User: The target is HypA, a nickel metallochaperone for hydrogenase maturation, from the Parcubacteria group. The site spans a helix, an adjoining loop and strands near the C-terminus. The binder is a nanobody, numbered sequentially along its chain.

Target sequence: MHDLHAADLILKLVLSKANENKLLAVKKIVLELGSVIEHGAAINPDNLAFNIKLLARSTPARNAEIVIKPAAGNSWKLAEIEGD

Starting nanobody: QVQLQESGGGLVAAGGSLRLSCAASGNTSRIIETGWYRQAPGKERELVASILSGGGTNYADSVKGRFTISRDNAKNTVYLAMASLKPEDTAVYYCAAQLSLQRGSRRVISLTYPYWGQGTQVTVSS

How should I read the trials?

Model: All structures and binding outcomes here are computed predictions, not measurements. Each trial makes one or more swaps in the parent, the best design so far. The starting nanobody has no reliably modelled position on the target.

User: What does L52K do in CDR2?

Model: It ranks higher and becomes the parent. The nanobody now settles into place, with Lys52 forming a salt bridge to Glu20 on the target helix. Leucine cannot offer that charge pairing, which may help anchor the binder.

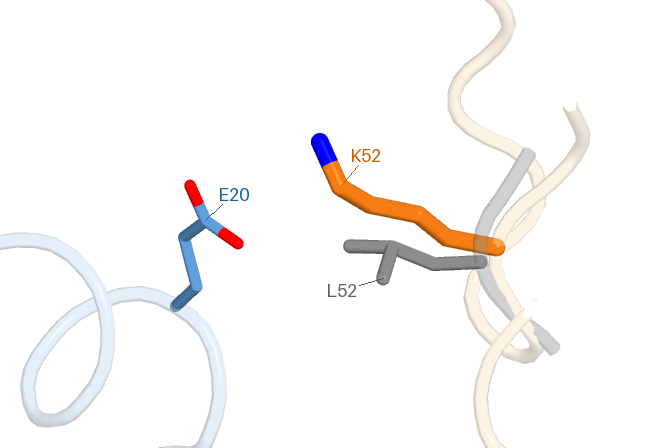
L52K beside target Glu20, with the old side chain gray, the new one orange and target residues blue. Here and below, any dashes link polar atoms that lie close in one sampled model; the discussion ignores those that don't recur across predictions.

User: And S105T+V108L, in CDR3?

Model: The pair is predicted to be tolerated, with no real change, so the parent stays. Thr105, like serine, only skims the target's tail. Leu108 rests against target Glu80 and Glu82 as valine does, while binder Arg103 loses its salt bridge to Glu80. The extra bulk brings no evident benefit.

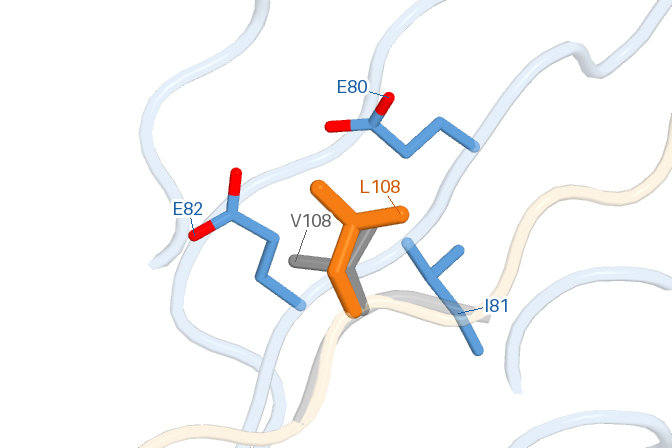
V108L with target Glu80, Ile81 and Glu82.

User: What about R103Y+R106G+I109V?

Model: This ranks far lower, and its placement becomes uncertain. In the parent, Arg103 pairs with target Glu80 and Glu82, and Arg106 with Glu82. Ile109 sits against target Asn21 and Ile81, sharing a backbone hydrogen bond with the latter. Removing two positive charges from an acidic strand plausibly hurts, though the shorter valine could contribute.

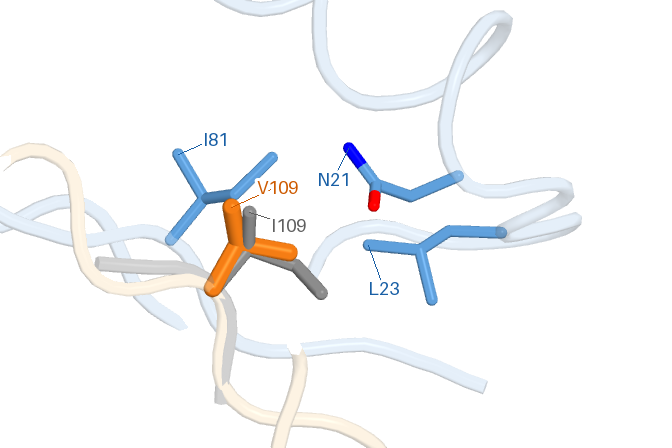
I109V with target Asn21, Leu23 and Ile81.

User: How does R30I+T112L fare?

Model: It is predicted to be advantageous, and both swaps carry forward. Position 30 in CDR1 has no lasting contact either way. In CDR3, Thr112 only brushes target Ala79, whereas Leu112 lies against Glu32, Lys77 and Ala79 and makes a backbone hydrogen bond to Ala79. Better coverage of the strands is a likely explanation, but neither swap is tested alone.

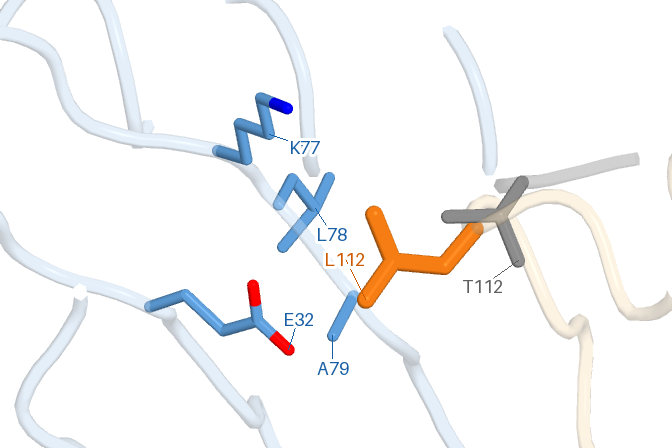
T112L with target Glu32, Lys77, Leu78 and Ala79.

User: What happens with R103D+R106H+L111R?

Model: The prediction is severely damaging, with no dependable binding arrangement. Both arginines pair with target Glu82 in the parent; aspartate reverses one charge, and histidine is mostly neutral. Leu111 nestles against target Lys17, Leu78 and Ala79, where arginine would bring positive charge near a lysine. Any of these could be responsible.

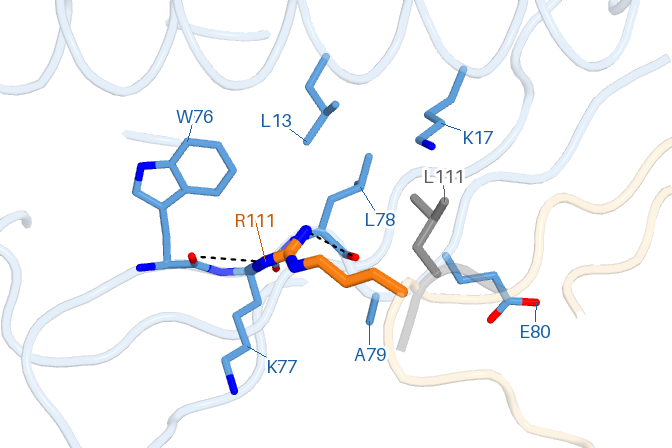
L111R with target residues including Lys17, Leu78 and Ala79.

User: And S105G alone?

Model: It ranks about level, so the parent is kept. Ser105 just grazes target Asp84, and glycine makes no persistent contact. This side chain seems to contribute little.

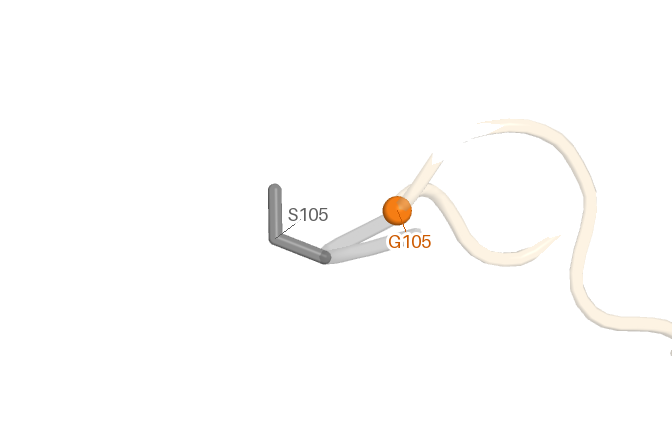
S105G, with no target residue near enough to draw.

User: What does R106Q+R107K+L112Y give?

Model: It ranks lower. Gln106 stays against target Lys27, Glu82 and Gly83 and reaches Asp84, but lacks the salt bridge to Glu82. Arg107 hydrogen-bonds to the backbone of target Asn21 and Lys22, while lysine keeps only the Asn21 bond of those two. Tyr112 covers the same residues as leucine without the backbone bond to Ala79. These polar losses may add up.

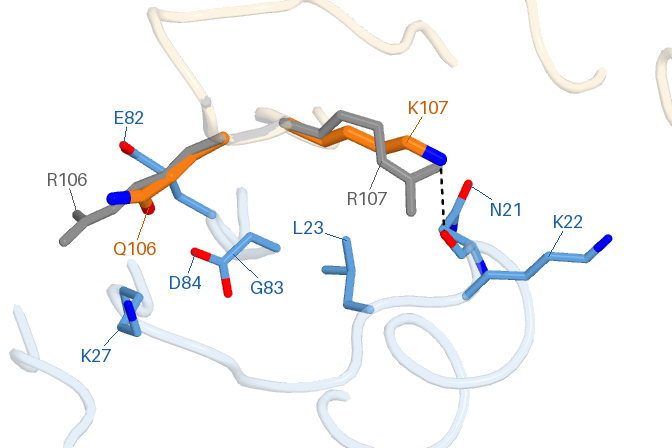
R107K and R106Q with target residues including Asn21, Lys22, Lys27 and Glu82.

User: How about I109Y+L112V?

Model: That is predicted to be highly damaging, and the model cannot place the nanobody with confidence. Tyrosine may be too large for Ile109's spot between target Asn21 and Ile81, and valine may be too short to cover Glu32, Lys77 and Ala79 as Leu112 does. Their effects cannot be separated.

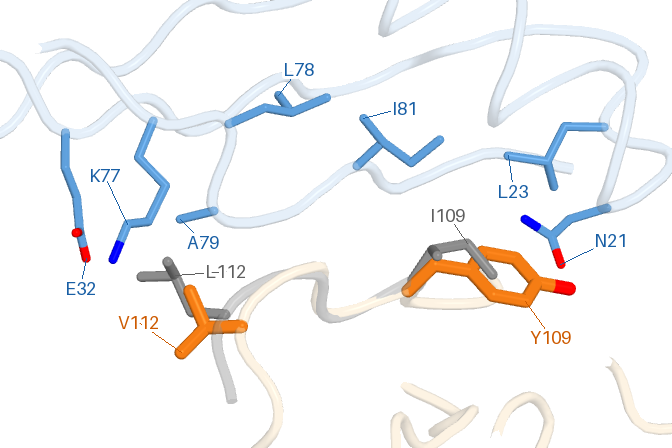
I109Y and L112V with target residues including Asn21, Ile81, Lys77 and Ala79.

User: What does K52G do?

Model: The design ranks lower. Lys52 is only lightly in touch with target Glu20 in this parent's model, and glycine loses even that. A positive charge near Glu20 appears useful even when loosely paired, though glycine could also make CDR2 floppier.

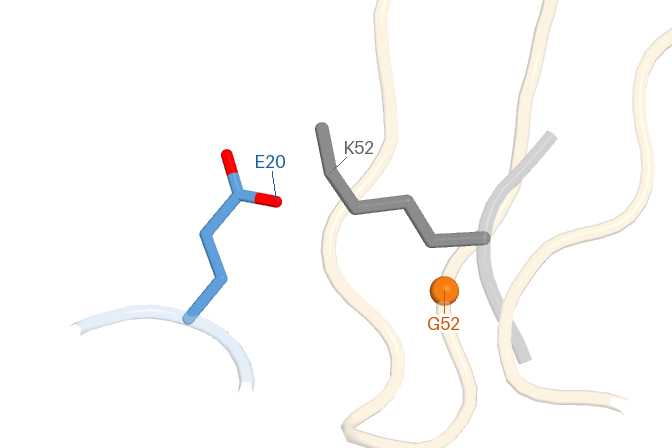
K52G with target Glu20.

User: And Q102M, in CDR3?

Model: This swap ranks higher and joins the parent. Neither glutamine nor methionine holds a contact with the target, and binder Arg107 loses its hydrogen bond to the backbone of target Asn21. The contacts do not explain the gain.

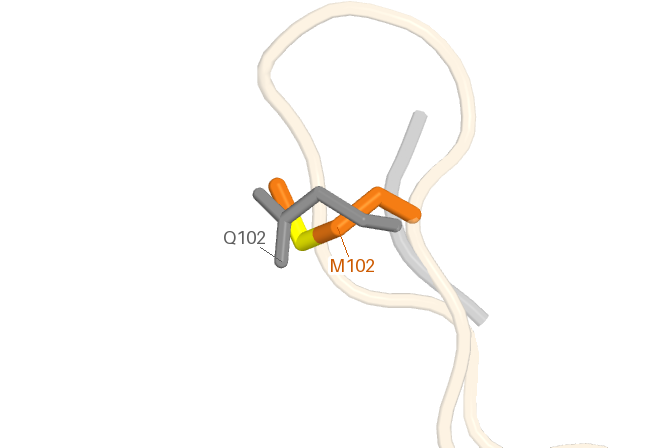
Q102M, with no target residue within drawing range.

User: What comes of G54S+Q98K?

Model: The pair ranks much lower and leaves the binding position unresolved. Gly54 in CDR2 has no stable contact, but Gln98 in CDR3 hydrogen-bonds to target Lys17. Lysine cannot accept that bond and may be repelled. Serine might also disturb the shape of CDR2.

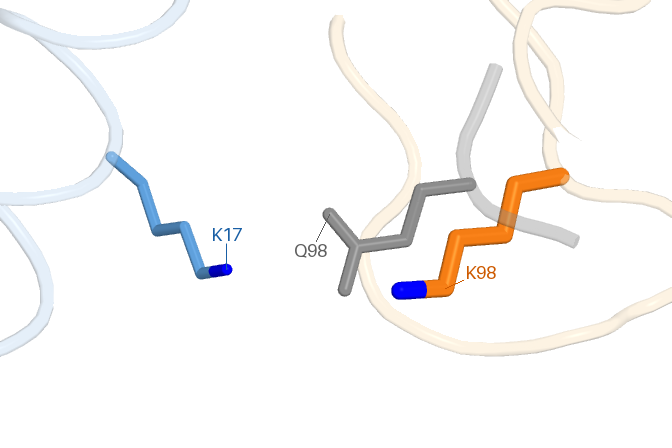
Q98K with target Lys17.

User: What about I32L+K52P+L111M?

Model: Together they are predicted to be strongly damaging. Leu32 in CDR1 skims target Asn21 just as isoleucine does. Pro52 gives up this parent's salt bridge to target Glu20. Met111 keeps most of leucine's contacts, trading target Glu80 for Ile81, and binder Gln98 loses its bond to Lys17. Given K52G, the missing lysine is a reasonable suspect, though it is not isolated here.

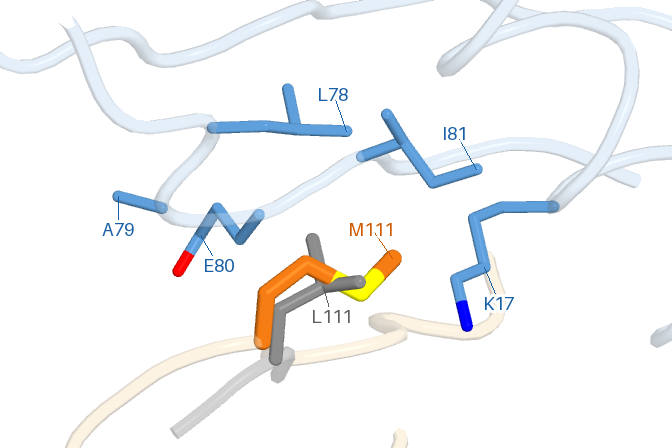
L111M with target Lys17, Leu78, Ala79, Glu80 and Ile81.

User: How does V108Y do?

Model: It ranks far lower. Val108 lies across target Glu80 and Glu82, but tyrosine meets only Glu80. Other contacts shift: binder Ile109 gains target Leu23 and Arg107 regains Asn21, while Gln98 lets go of Lys17. Since leucine is tolerated here alongside S105T, the larger ring may be pushing CDR3 out of position.

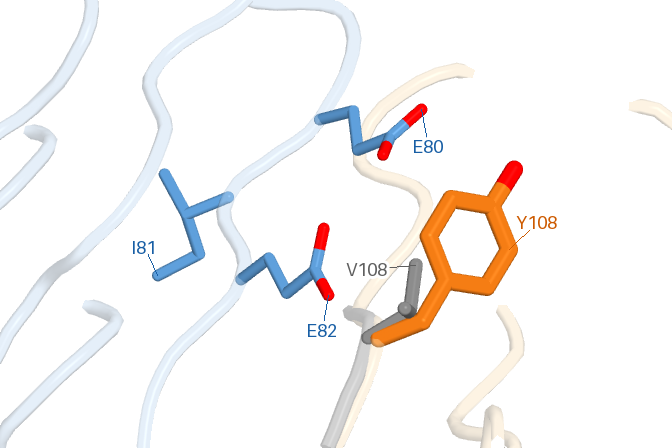
V108Y with target Glu80, Ile81 and Glu82.

User: And Q98D?

Model: It is predicted to be very damaging. Aspartate might seem a natural partner for target Lys17, yet it makes no lasting contact where glutamine forms a hydrogen bond. Binder Leu111 also loses packing against target Ala79. The shorter side chain may fail to reach, leaving its charge unpaired.

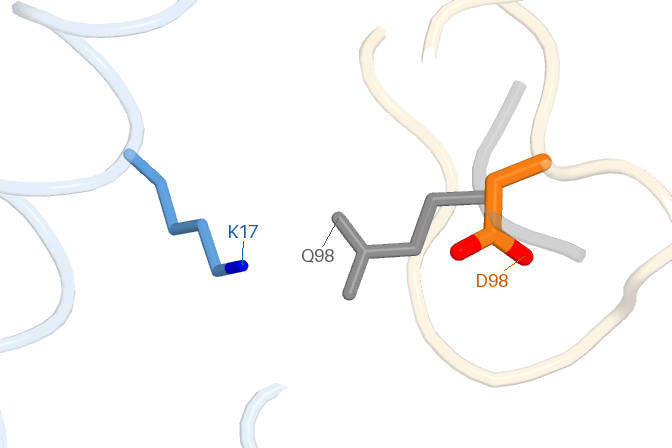
Q98D with target Lys17.

User: What does L99V+L101T+S110H do in CDR3?

Model: The combination ranks higher, making it the new parent. Positions 99 and 101 stay clear of the target, and His110 brushes target Glu80 as well as the Ala79 that serine grazes. Binder Lys52 sits closer against Glu20, and Arg107 recovers its bond to Asn21. However, Gln98 loses Lys17, Leu111 loses packing on Ala79, and Arg103 nears the like-charged target Lys28. These mixed changes give no clear explanation.

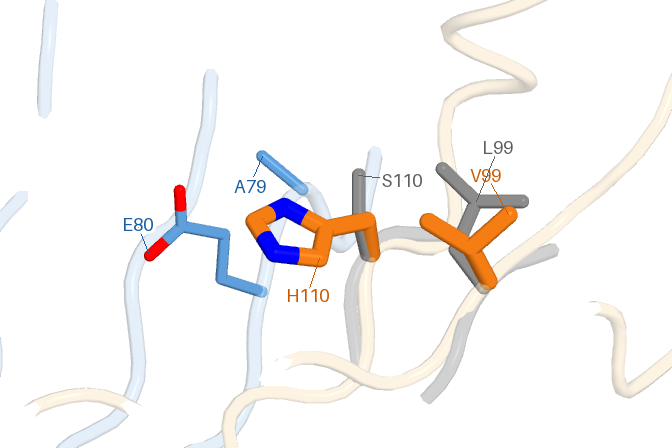
S110H and L99V with target Ala79 and Glu80.

User: And H110R+L112I?

Model: This ranks far lower, so the parent stands. Arg110 turns a glancing contact into a salt bridge with target Glu80. Ile112 keeps Lys77 and Ala79, adding Glu32 and a backbone bond to Ala79. Binder Arg107 does lose its bond to the backbone of target Lys22, but the contacts hardly account for so large a drop. Extra contacts do not guarantee stronger predicted binding.

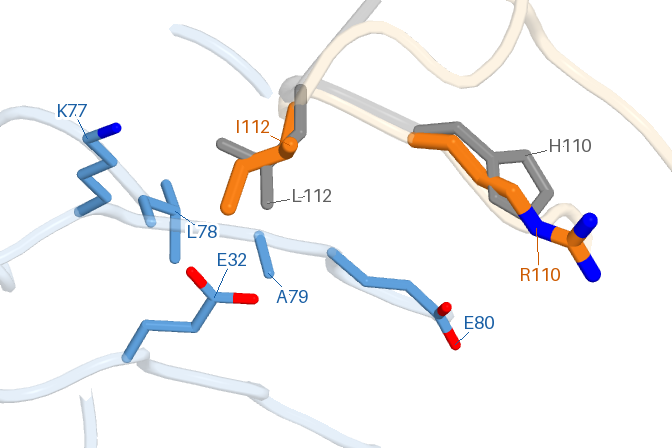
L112I and H110R with target Glu32, Lys77, Leu78, Ala79 and Glu80.

User: Which design is best overall?

Model: The one carrying R30I+L52K+L99V+L101T+Q102M+S110H+T112L. It ranks far higher than the start, and its interface is confidently predicted.

Final nanobody: QVQLQESGGGLVAAGGSLRLSCAASGNTSIIIETGWYRQAPGKERELVASIKSGGGTNYADSVKGRFTISRDNAKNTVYLAMASLKPEDTAVYYCAAQVSTMRGSRRVIHLLYPYWGQGTQVTVSS

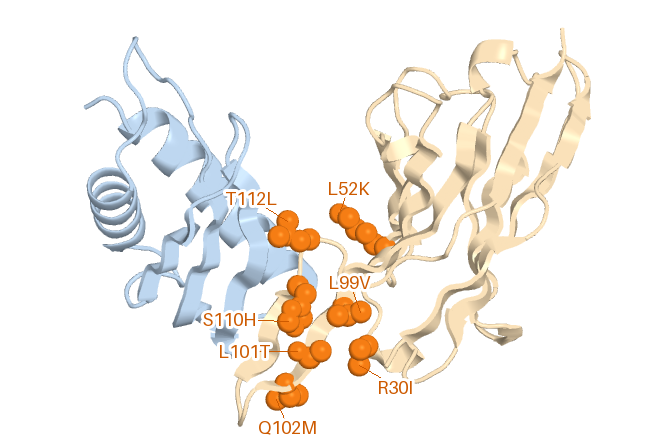
The whole final complex, with the target pale blue, the binder pale orange and side chains that differ from the start as orange spheres.

User: So what does this target want from a binder?

Model: The predictions favor a CDR3 running along the target's C-terminal strand, with backbone hydrogen bonds from binder Arg107, Ile109 and Leu111 to target Gly83, Ile81 and Ala79. Medium-sized aliphatic side chains suit this stretch: valine or leucine at 108, isoleucine at 109, and leucine at 111 and 112.

They also favor well-placed charges. Binder Arg103 and Arg106 meet the acidic patch of target Glu80 and Glu82, while Arg107 holds the backbone of Asn21 and Lys22. On the target helix, Glu20 pairs with binder Lys52, and Lys17 with binder Glu33, which no trial changes. Glutamine is preferred at 98, even though its hydrogen bond is absent from the final model. Position 105 is permissive.

The clearest things to avoid are tyrosine at 108, aspartate at 98 and losing the lysine at 52. Replacing the CDR3 arginines, altering Ile109 or Leu111, or adding positive charge at 98 or 110 also looks unfavorable, though that evidence comes only from combined swaps.